The binder covers a patch of elongation factor P formed by β-strands and neighbouring loops, where aromatic and other nonpolar side chains lie beside charged ones. It is a helical minibinder of 64 residues that meets this surface with its second and third helices.

Target sequence: MAALIEAISIKRKMFFEFEDTPFHCLDAEVSTPTARGGQTLVRLKMRNLITRAVFDKTFKAGDKFKEPDLVMVQASYLYSDGDGSHFMDQESYETLTLDGEMVGDALDFLVEGAIIQIQKFNGNPIGLQLPTHVELEVTYTEPGARGDTASGNVTKPAKLETGIEIRVPLFIKEGEKVKVSTETREFAGRA

Starting binder sequence: EPPTAEELAQIFADPDFREAAAEHLQMYLDLVKEADGEQEAEQARQFYILVMQQLLERYRRKLQ

Modelled complex:
Amino acid sequence: MAALIEAISIKRKMFFEFEDTPFHCLDAEVSTPTARGGQTLVRLKMRNLITRAVFDKTFKAGDKFKEPDLVMVQASYLYSDGDGSHFMDQESYETLTLDGEMVGDALDFLVEGAIIQIQKFNGNPIGLQLPTHVELEVTYTEPGARGDTASGNVTKPAKLETGIEIRVPLFIKEGEKVKVSTETREFAGRA
Amino acid sequence: EPPTAEELAQIFADPDFREAAAEHLQMYLDLVKEADGEQEAEQARQFYILVMQQLLERYRRKLQ
């Protein structure tokens, strides 16, 4: 049974359940009445964790909400098909399926067996979190040497095994594994 | 046009900039340590200078 929390207790970064949906509080403002007998109100800036939409809503200070059943689990990437992207929970060995909206561009960084974290609400996946860096193999890049000494070119494009292209230093070769930032989509070193 | 001393002070005070800059520096040091010869080390240095210039410019625009 989830504990109940009052609107006035909800602060920035807290989670709460509203209309059977998990929300993340981005900001909370308490309004105290100037007249005797007026009601204390709480204005919440809140993100729907399923749709990602942001709302501003006002509640009575005593309005009650459930604490959402939110869990982060480790999972390995299996594969993607027309039904979505499939992962295996590393503890339970259950298959977790995330749709294209939940996964977004994360597939640009995933190879089979990659370990990521999945957020679950009431046992159902609602999103994922990539590691900050991944190691990916370069499948195509030019050799780095040029017919002239064009000193203005210090990077070159490299196509990675997941199909994305990043800029790399000129010494990077095909077949090499490189470290890539999943936050910036940029070269972050050799593997 | 190079940033002013005041701009640099504001940029270097940003903790997100400091974290990104430290990451770029560590990448550079690792690349030089593992470089196969002076040419690779120089290519790593040139790459590092470029990404730092881009980082500085990104944070300079945030001051606007």

At the start, binder helix 2 lays Met27 and Leu31 over the area around target Phe187, while helix 3 runs from target Arg190 and Phe171 toward Val154. All structures and binding outcomes here are computed rather than measured. Each variant is made from, and compared with, the parent sequence, meaning the best design up to that point.

## Variant 1: Q43H and A44Y

Both mutations fall in binder helix 3. Gln43 rests against target Phe171 and hydrogen bonds to its backbone, while Ala44 only grazes the same residue.

The variant is predicted to bind far worse and is dropped. It has no reliable docked structure, so its contacts are unknown. Histidine may fail to reproduce the backbone hydrogen bond, or tyrosine may be too large for the alanine's space, but the two effects cannot be separated.

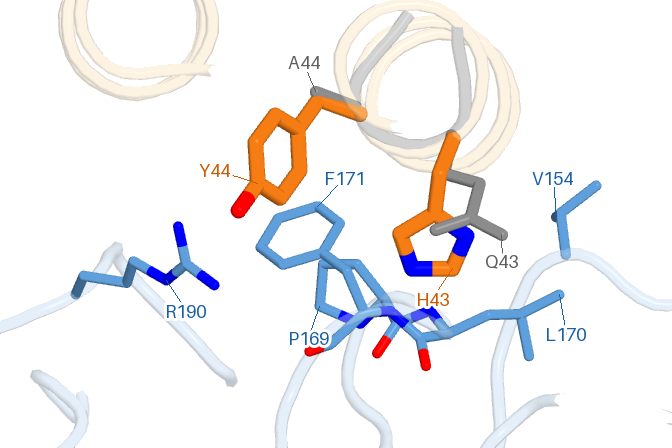
Q43H and A44Y laid onto the parent's pose near target Pro169 and Phe171, with old side chains in gray, new ones in orange and target residues in blue. The close-ups each come from a single predicted structure, whose polar contacts are dashed; the text goes by what most predictions agree on, which may be fewer bonds.

## Variant 2: E40Q and A44L

Binder Glu40, in helix 3, lies against target Phe171 and forms a salt bridge with target Arg190. Ala44, one helical turn along, brushes that phenylalanine.

Predicted affinity decreases sharply, and the parent sequence stays. No trustworthy pose emerges. Glutamine keeps roughly the shape of glutamate but lacks the charge for a salt bridge, and leucine adds bulk beside the target's ring. Either could be responsible.

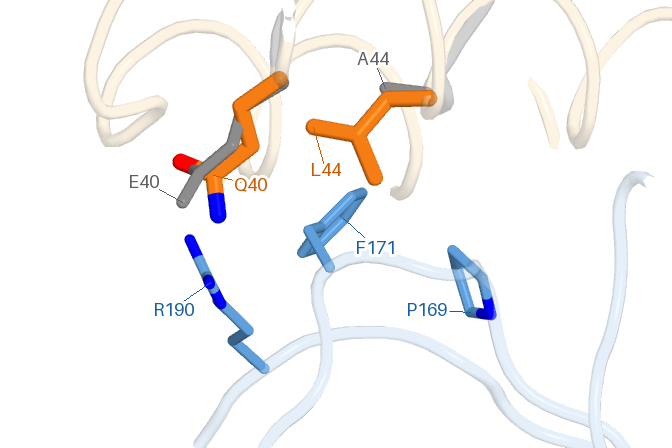
E40Q and A44L placed on the parent's pose, with target Pro169, Phe171 and Arg190.

## Variant 3: P3F and L56F

Phenylalanine replaces both Pro3, in the binder's N-terminal loop, and Leu56, in helix 3. Neither original residue makes lasting contact with the target.

This pair is predicted to bind better, and both mutations enter the parent sequence. The new rings do not settle on the target either, so contacts do not explain the gain, and neither mutation can be credited alone.

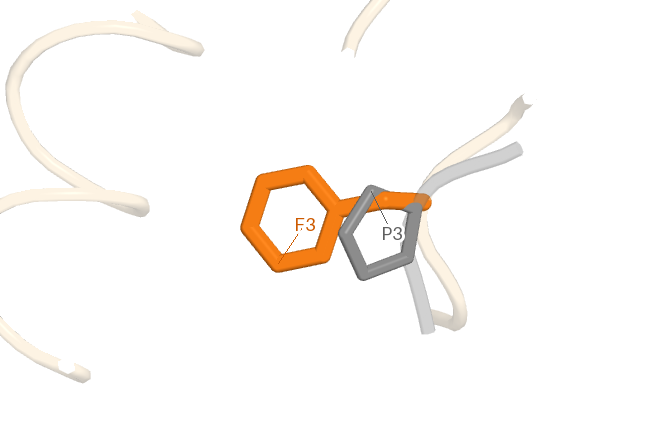
P3F, with no target residue near enough to draw.

## Variant 4: A44I and F47M

Binder Phe47, in helix 3, sits among target Thr155, Val168, Pro169 and Phe187. Binder Ala44 lies at the fringe of target Phe171.

A large decrease in predicted affinity rules the pair out, and the binder cannot be placed with confidence. Flexible methionine may fill the nonpolar site less well than a ring does, while β-branched isoleucine may crowd the target.

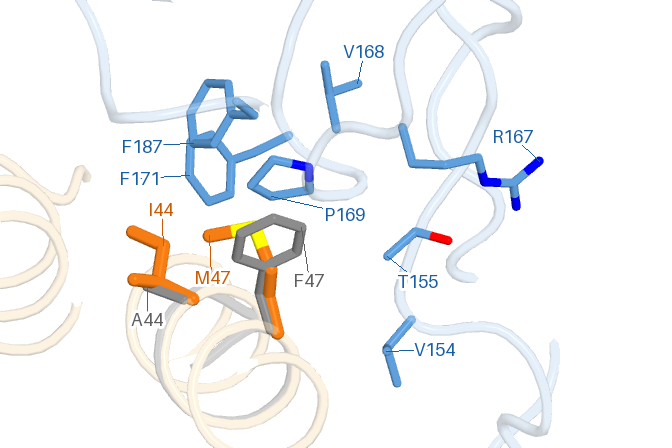
A44I and F47M overlaid on the parent's pose, near target Thr155, Val168, Pro169, Phe171 and Phe187.

## Variant 5: D16E

Asp16, in binder helix 2, makes marginal contact with target Arg12. Glutamate keeps its charge and adds a methylene group.

The variant is predicted to bind worse, so Asp16 remains. Glu16 has no persistent target contact. Losing so faint an interaction is a thin explanation, and the shorter side chain may simply suit the binder's local structure better.

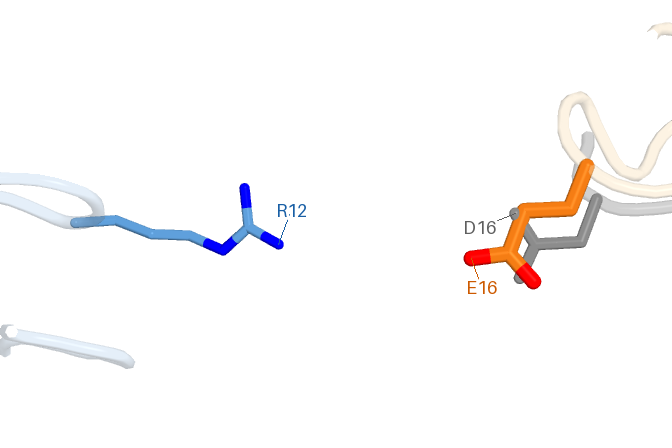
D16E shown with target Arg12.

## Variant 6: E40Y

Tyrosine replaces binder Glu40, which leans on target Phe171 and pairs with the positive charge of target Arg190.

Predicted affinity decreases greatly, and the mutation is discarded. No dependable binding pose is found. Although tyrosine could in principle stack against either target side chain, it is neutral, and the result suggests that an aromatic ring cannot make up for the salt bridge.

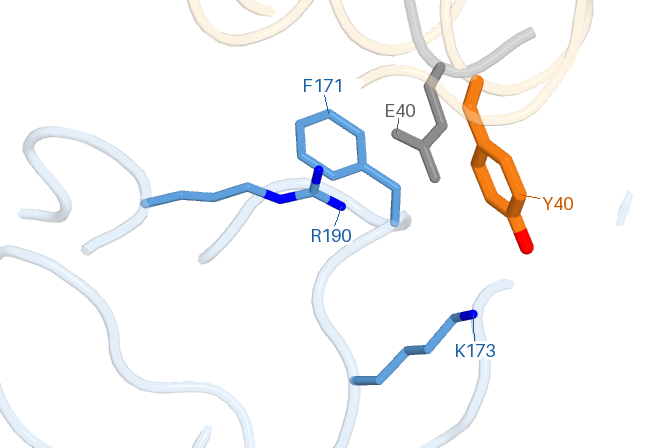
E40Y with target Phe171, Lys173 and Arg190.

## Variant 7: L31M

Leu31, in binder helix 2, nestles against target Phe171, Phe187 and Arg190. Methionine is similarly nonpolar, but longer and unbranched.

The change is predicted to make binding far worse, and leucine is retained. The modelled complex is too uncertain to show new contacts. Leucine's compact, branched shape probably matters between the target's rings, since hydrophobicity alone is not enough.

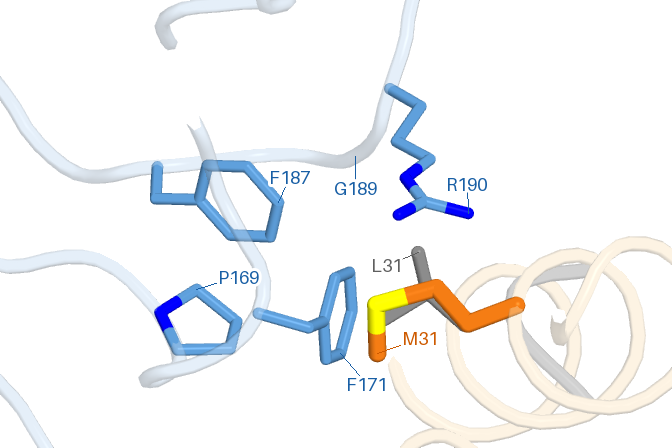
L31M among target Pro169, Phe171, Phe187 and Arg190.

## Variant 8: E40W

Binder Glu40, the neighbour of target Phe171 and salt-bridge partner of target Arg190, becomes tryptophan.

This variant is predicted to bind much worse and is not carried forward. Its position on the target is unresolved. As with tyrosine, the missing negative charge is a likely cause, and the bulky indole may also be hard to accommodate.

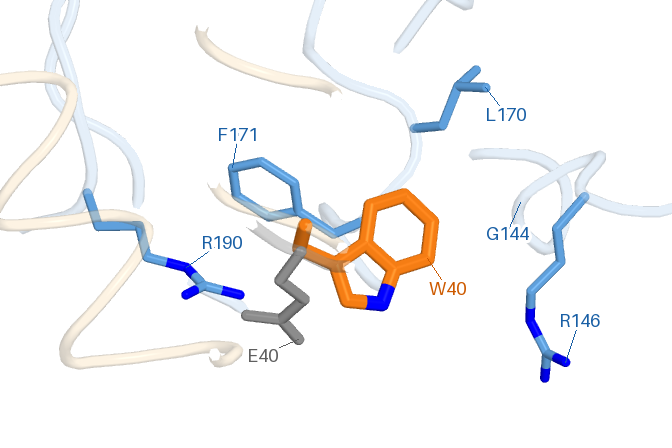
E40W laid onto the parent's pose, near target Arg146, Phe171 and Arg190.

## Variant 9: E23Q and L31F

These mutations lie in binder helix 2. Glu23 hydrogen bonds to target His133, and Leu31 contacts target Phe171, Phe187 and Arg190.

Predicted affinity decreases steeply, leaving the parent sequence unchanged. There is no credible pose to inspect. Phenylalanine may overfill the leucine site, in keeping with the shape preference suggested by L31M, though an altered hydrogen bond at binder position 23 could contribute.

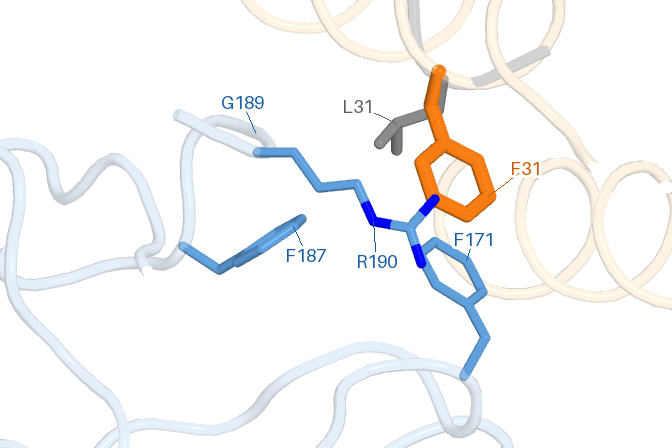
L31F superimposed on the parent's pose, with target Phe171, Phe187, Gly189 and Arg190.

## Variant 10: Q46L

Gln46, in binder helix 3, rests on Val154 in a target loop. Leucine exchanges its polar amide for a nonpolar branch.

Predicted affinity is essentially unchanged, and the parent sequence keeps Gln46. Leu46 rests on the same valine. This contact apparently does not need the amide, nor does it reward a more hydrophobic side chain.

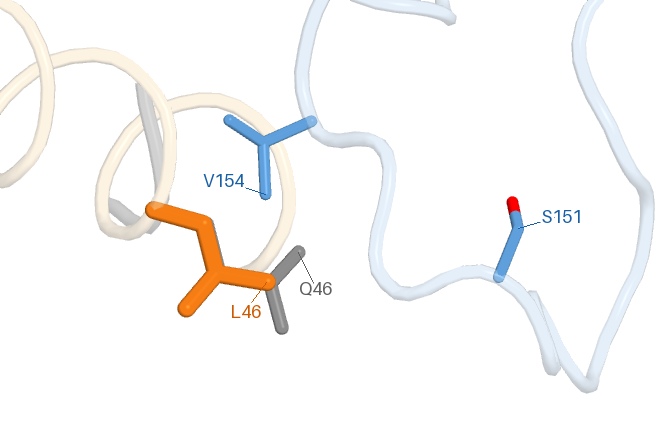
Q46L beside target Ser151 and Val154.

## Variant 11: D16H and L50R

Binder Asp16 lightly touches target Arg12, while Leu50, in binder helix 3, lies against target Val154.

Together the mutations are predicted to make binding far worse, and neither is kept. The binder finds no well-defined placement. Arginine plausibly fits poorly against a valine, which offers its charge no partner. However, D16E has shown that position 16 is sensitive too, so the histidine may share the blame.

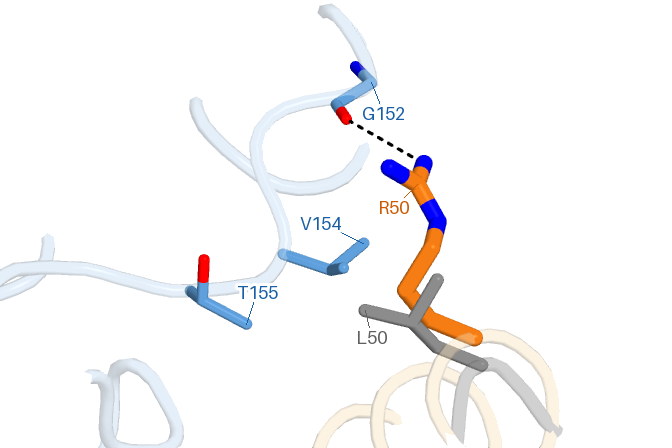
L50R with target Gly152, Val154 and Thr155.

## Variant 12: F47W

Tryptophan enlarges the ring of binder Phe47, which fits against target Thr155, Val168, Pro169 and Phe187.

The result is a large decrease in predicted affinity, so Phe47 stays. No convincing complex is modelled. Because the side chain is still aromatic, the likely problem is size or shape, with the site suiting a phenyl ring better than an indole.

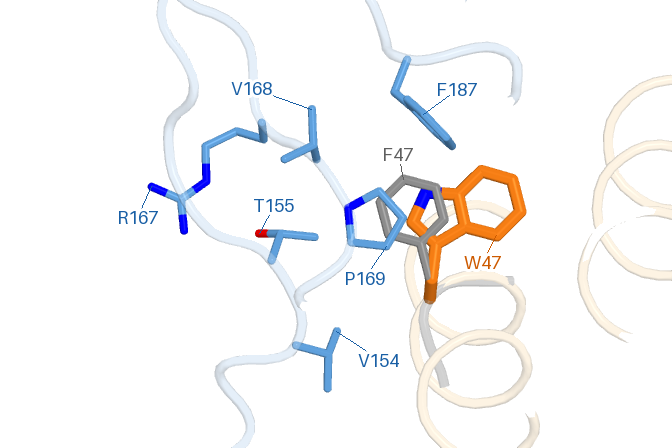
F47W among target Thr155, Val168, Pro169 and Phe187.

## Variant 13: H24K

His24, in binder helix 2, only just reaches Glu186 on a target strand. Lysine is longer and, unlike histidine, reliably positive at neutral pH.

The variant is predicted to bind far better and becomes the parent sequence. Lys24 forms a salt bridge with target Glu186. Its reach and charge probably turn a marginal contact into a useful one, right beside the nonpolar cluster around target Phe187.

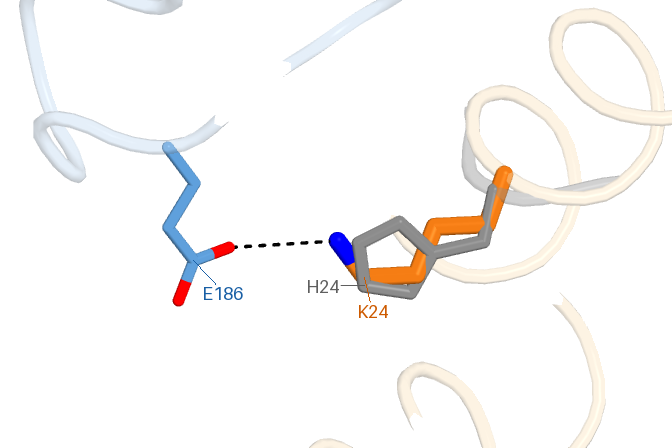
H24K with target Glu186.

## Variant 14: A9L

Leucine replaces Ala9 in binder helix 1, a residue with no consistent contact with the target.

Predicted affinity increases, and A9L joins the parent sequence. Leu9 has no consistent target contact either, so the interface offers no explanation. Better packing within the binder is possible, but that is conjecture.

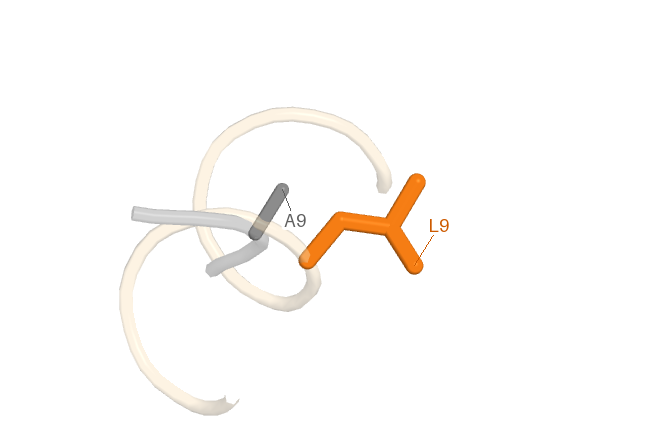
A9L, with no target residue within drawing range.

## Variant 15: E40N and F47W

Both mutations are in binder helix 3. Glu40 contacts target Phe171 and bridges to target Arg190, and Phe47 occupies the site lined by target Thr155, Val168, Pro169 and Phe187.

The combination is predicted to bind far worse and is set aside. Its docking is too uncertain to interpret. F47W alone is already damaging in an earlier parent, and the short, neutral asparagine probably adds to the problem by giving up the salt bridge.

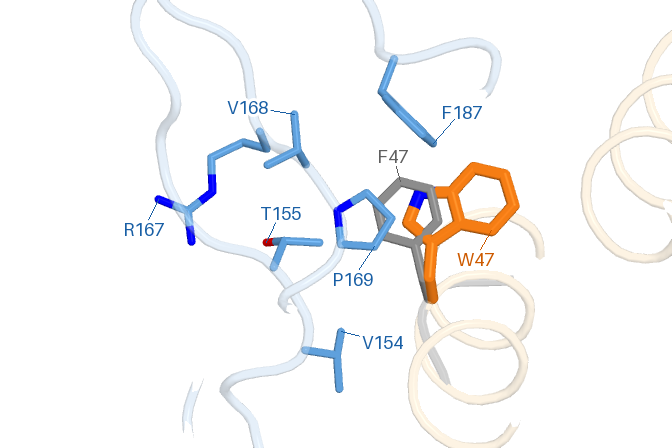
F47W shown against target Thr155, Val168, Pro169 and Phe187.

## Variant 16: E34N and Q39A

Glu34, in binder helix 2, makes glancing contact with target Arg190. Gln39, in binder helix 3, has no stable partner on the target.

Predicted binding stays about the same, and neither mutation is adopted. Asn34 still skims the arginine, and Ala39 gains no lasting contact. The charge at binder position 34 therefore seems dispensable, perhaps because binder Glu40 already pairs with that arginine.

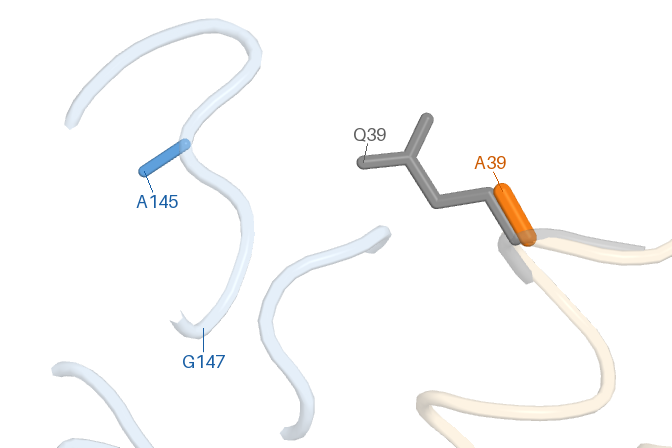
Q39A near target Ala145 and Gly147.

## Variant 17: F47M

Methionine replaces binder Phe47, this time as a single mutation. The original ring touches target Thr155, Val168, Pro169 and Phe187.

Predicted affinity decreases, and phenylalanine is retained. Met47 still meets target Pro169 and Phe187 but loses Thr155 and Val168. Binder Ala44, which in this parent lies against target Phe171, loses that contact too. The slimmer side chain seems to underfill the site and may let helix 3 shift. The loss is smaller than in variant 4, but that variant includes A44I and has a different parent.

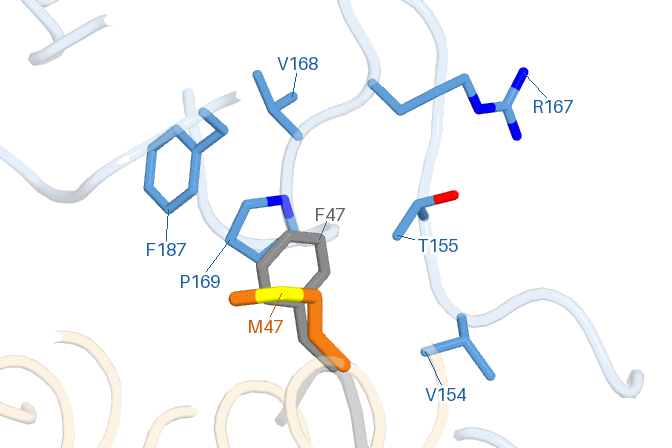
F47M with target Thr155, Val168, Pro169 and Phe187.

## Variant 18: E40H

Histidine takes the place of binder Glu40, which combines contact with target Phe171 and a salt bridge to target Arg190.

The variant is predicted to bind worse, so the parent sequence stands. His40 still lies against the phenylalanine, but the salt bridge is gone. This points to the negative charge as the important feature, consistent with every other replacement tried at this position.

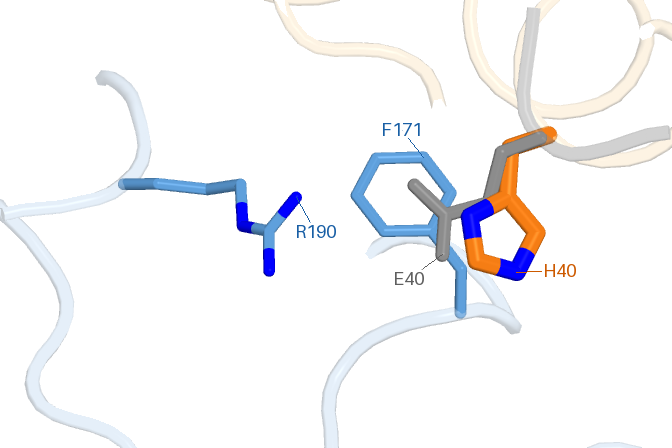
E40H beside target Phe171 and Arg190.

## The final design

The best design overall is variant 14, which carries P3F, A9L, H24K and L56F. It is predicted to bind far better than the starting sequence, and its interface is modelled with confidence.

Final binder sequence: EPFTAEELLQIFADPDFREAAAEKLQMYLDLVKEADGEQEAEQARQFYILVMQQLFERYRRKLQ

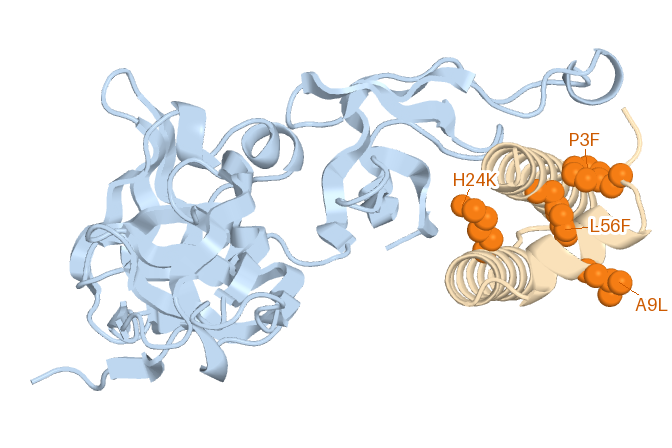
The whole final complex, with the target in pale blue, the binder in pale orange and side chains that differ from the start as orange spheres.

## What this target wants from a binder

The predictions favor a closely fitted nonpolar centre flanked by salt bridges. In the centre, binder Phe47 covers target Thr155, Val168, Pro169 and Phe187, and binder Leu31 meets target Phe171 and Phe187. Shape appears to matter at both positions, since even conservative replacements lower predicted affinity. On the flanks, the binder does best with a positive Lys24 for target Glu186 and a negative Glu40 for target Arg190.

Binder Gln43 hydrogen bonds to the backbone of target Phe171, with the small binder Ala44 alongside, while binder Met27 and Leu50 add nonpolar contacts. Keeping them is prudent, although Met27 is untested and the others change only in paired mutations. Binder positions 34, 39 and 46 tolerate the substitutions tried, and hydrophobic mutations outside the interface can help for reasons the contacts do not reveal.

The predictions argue against removing the charge at binder position 40 or reshaping the side chains at 31 and 47. More tentatively, they also disfavor adding bulk at 44 or placing a charge at 50.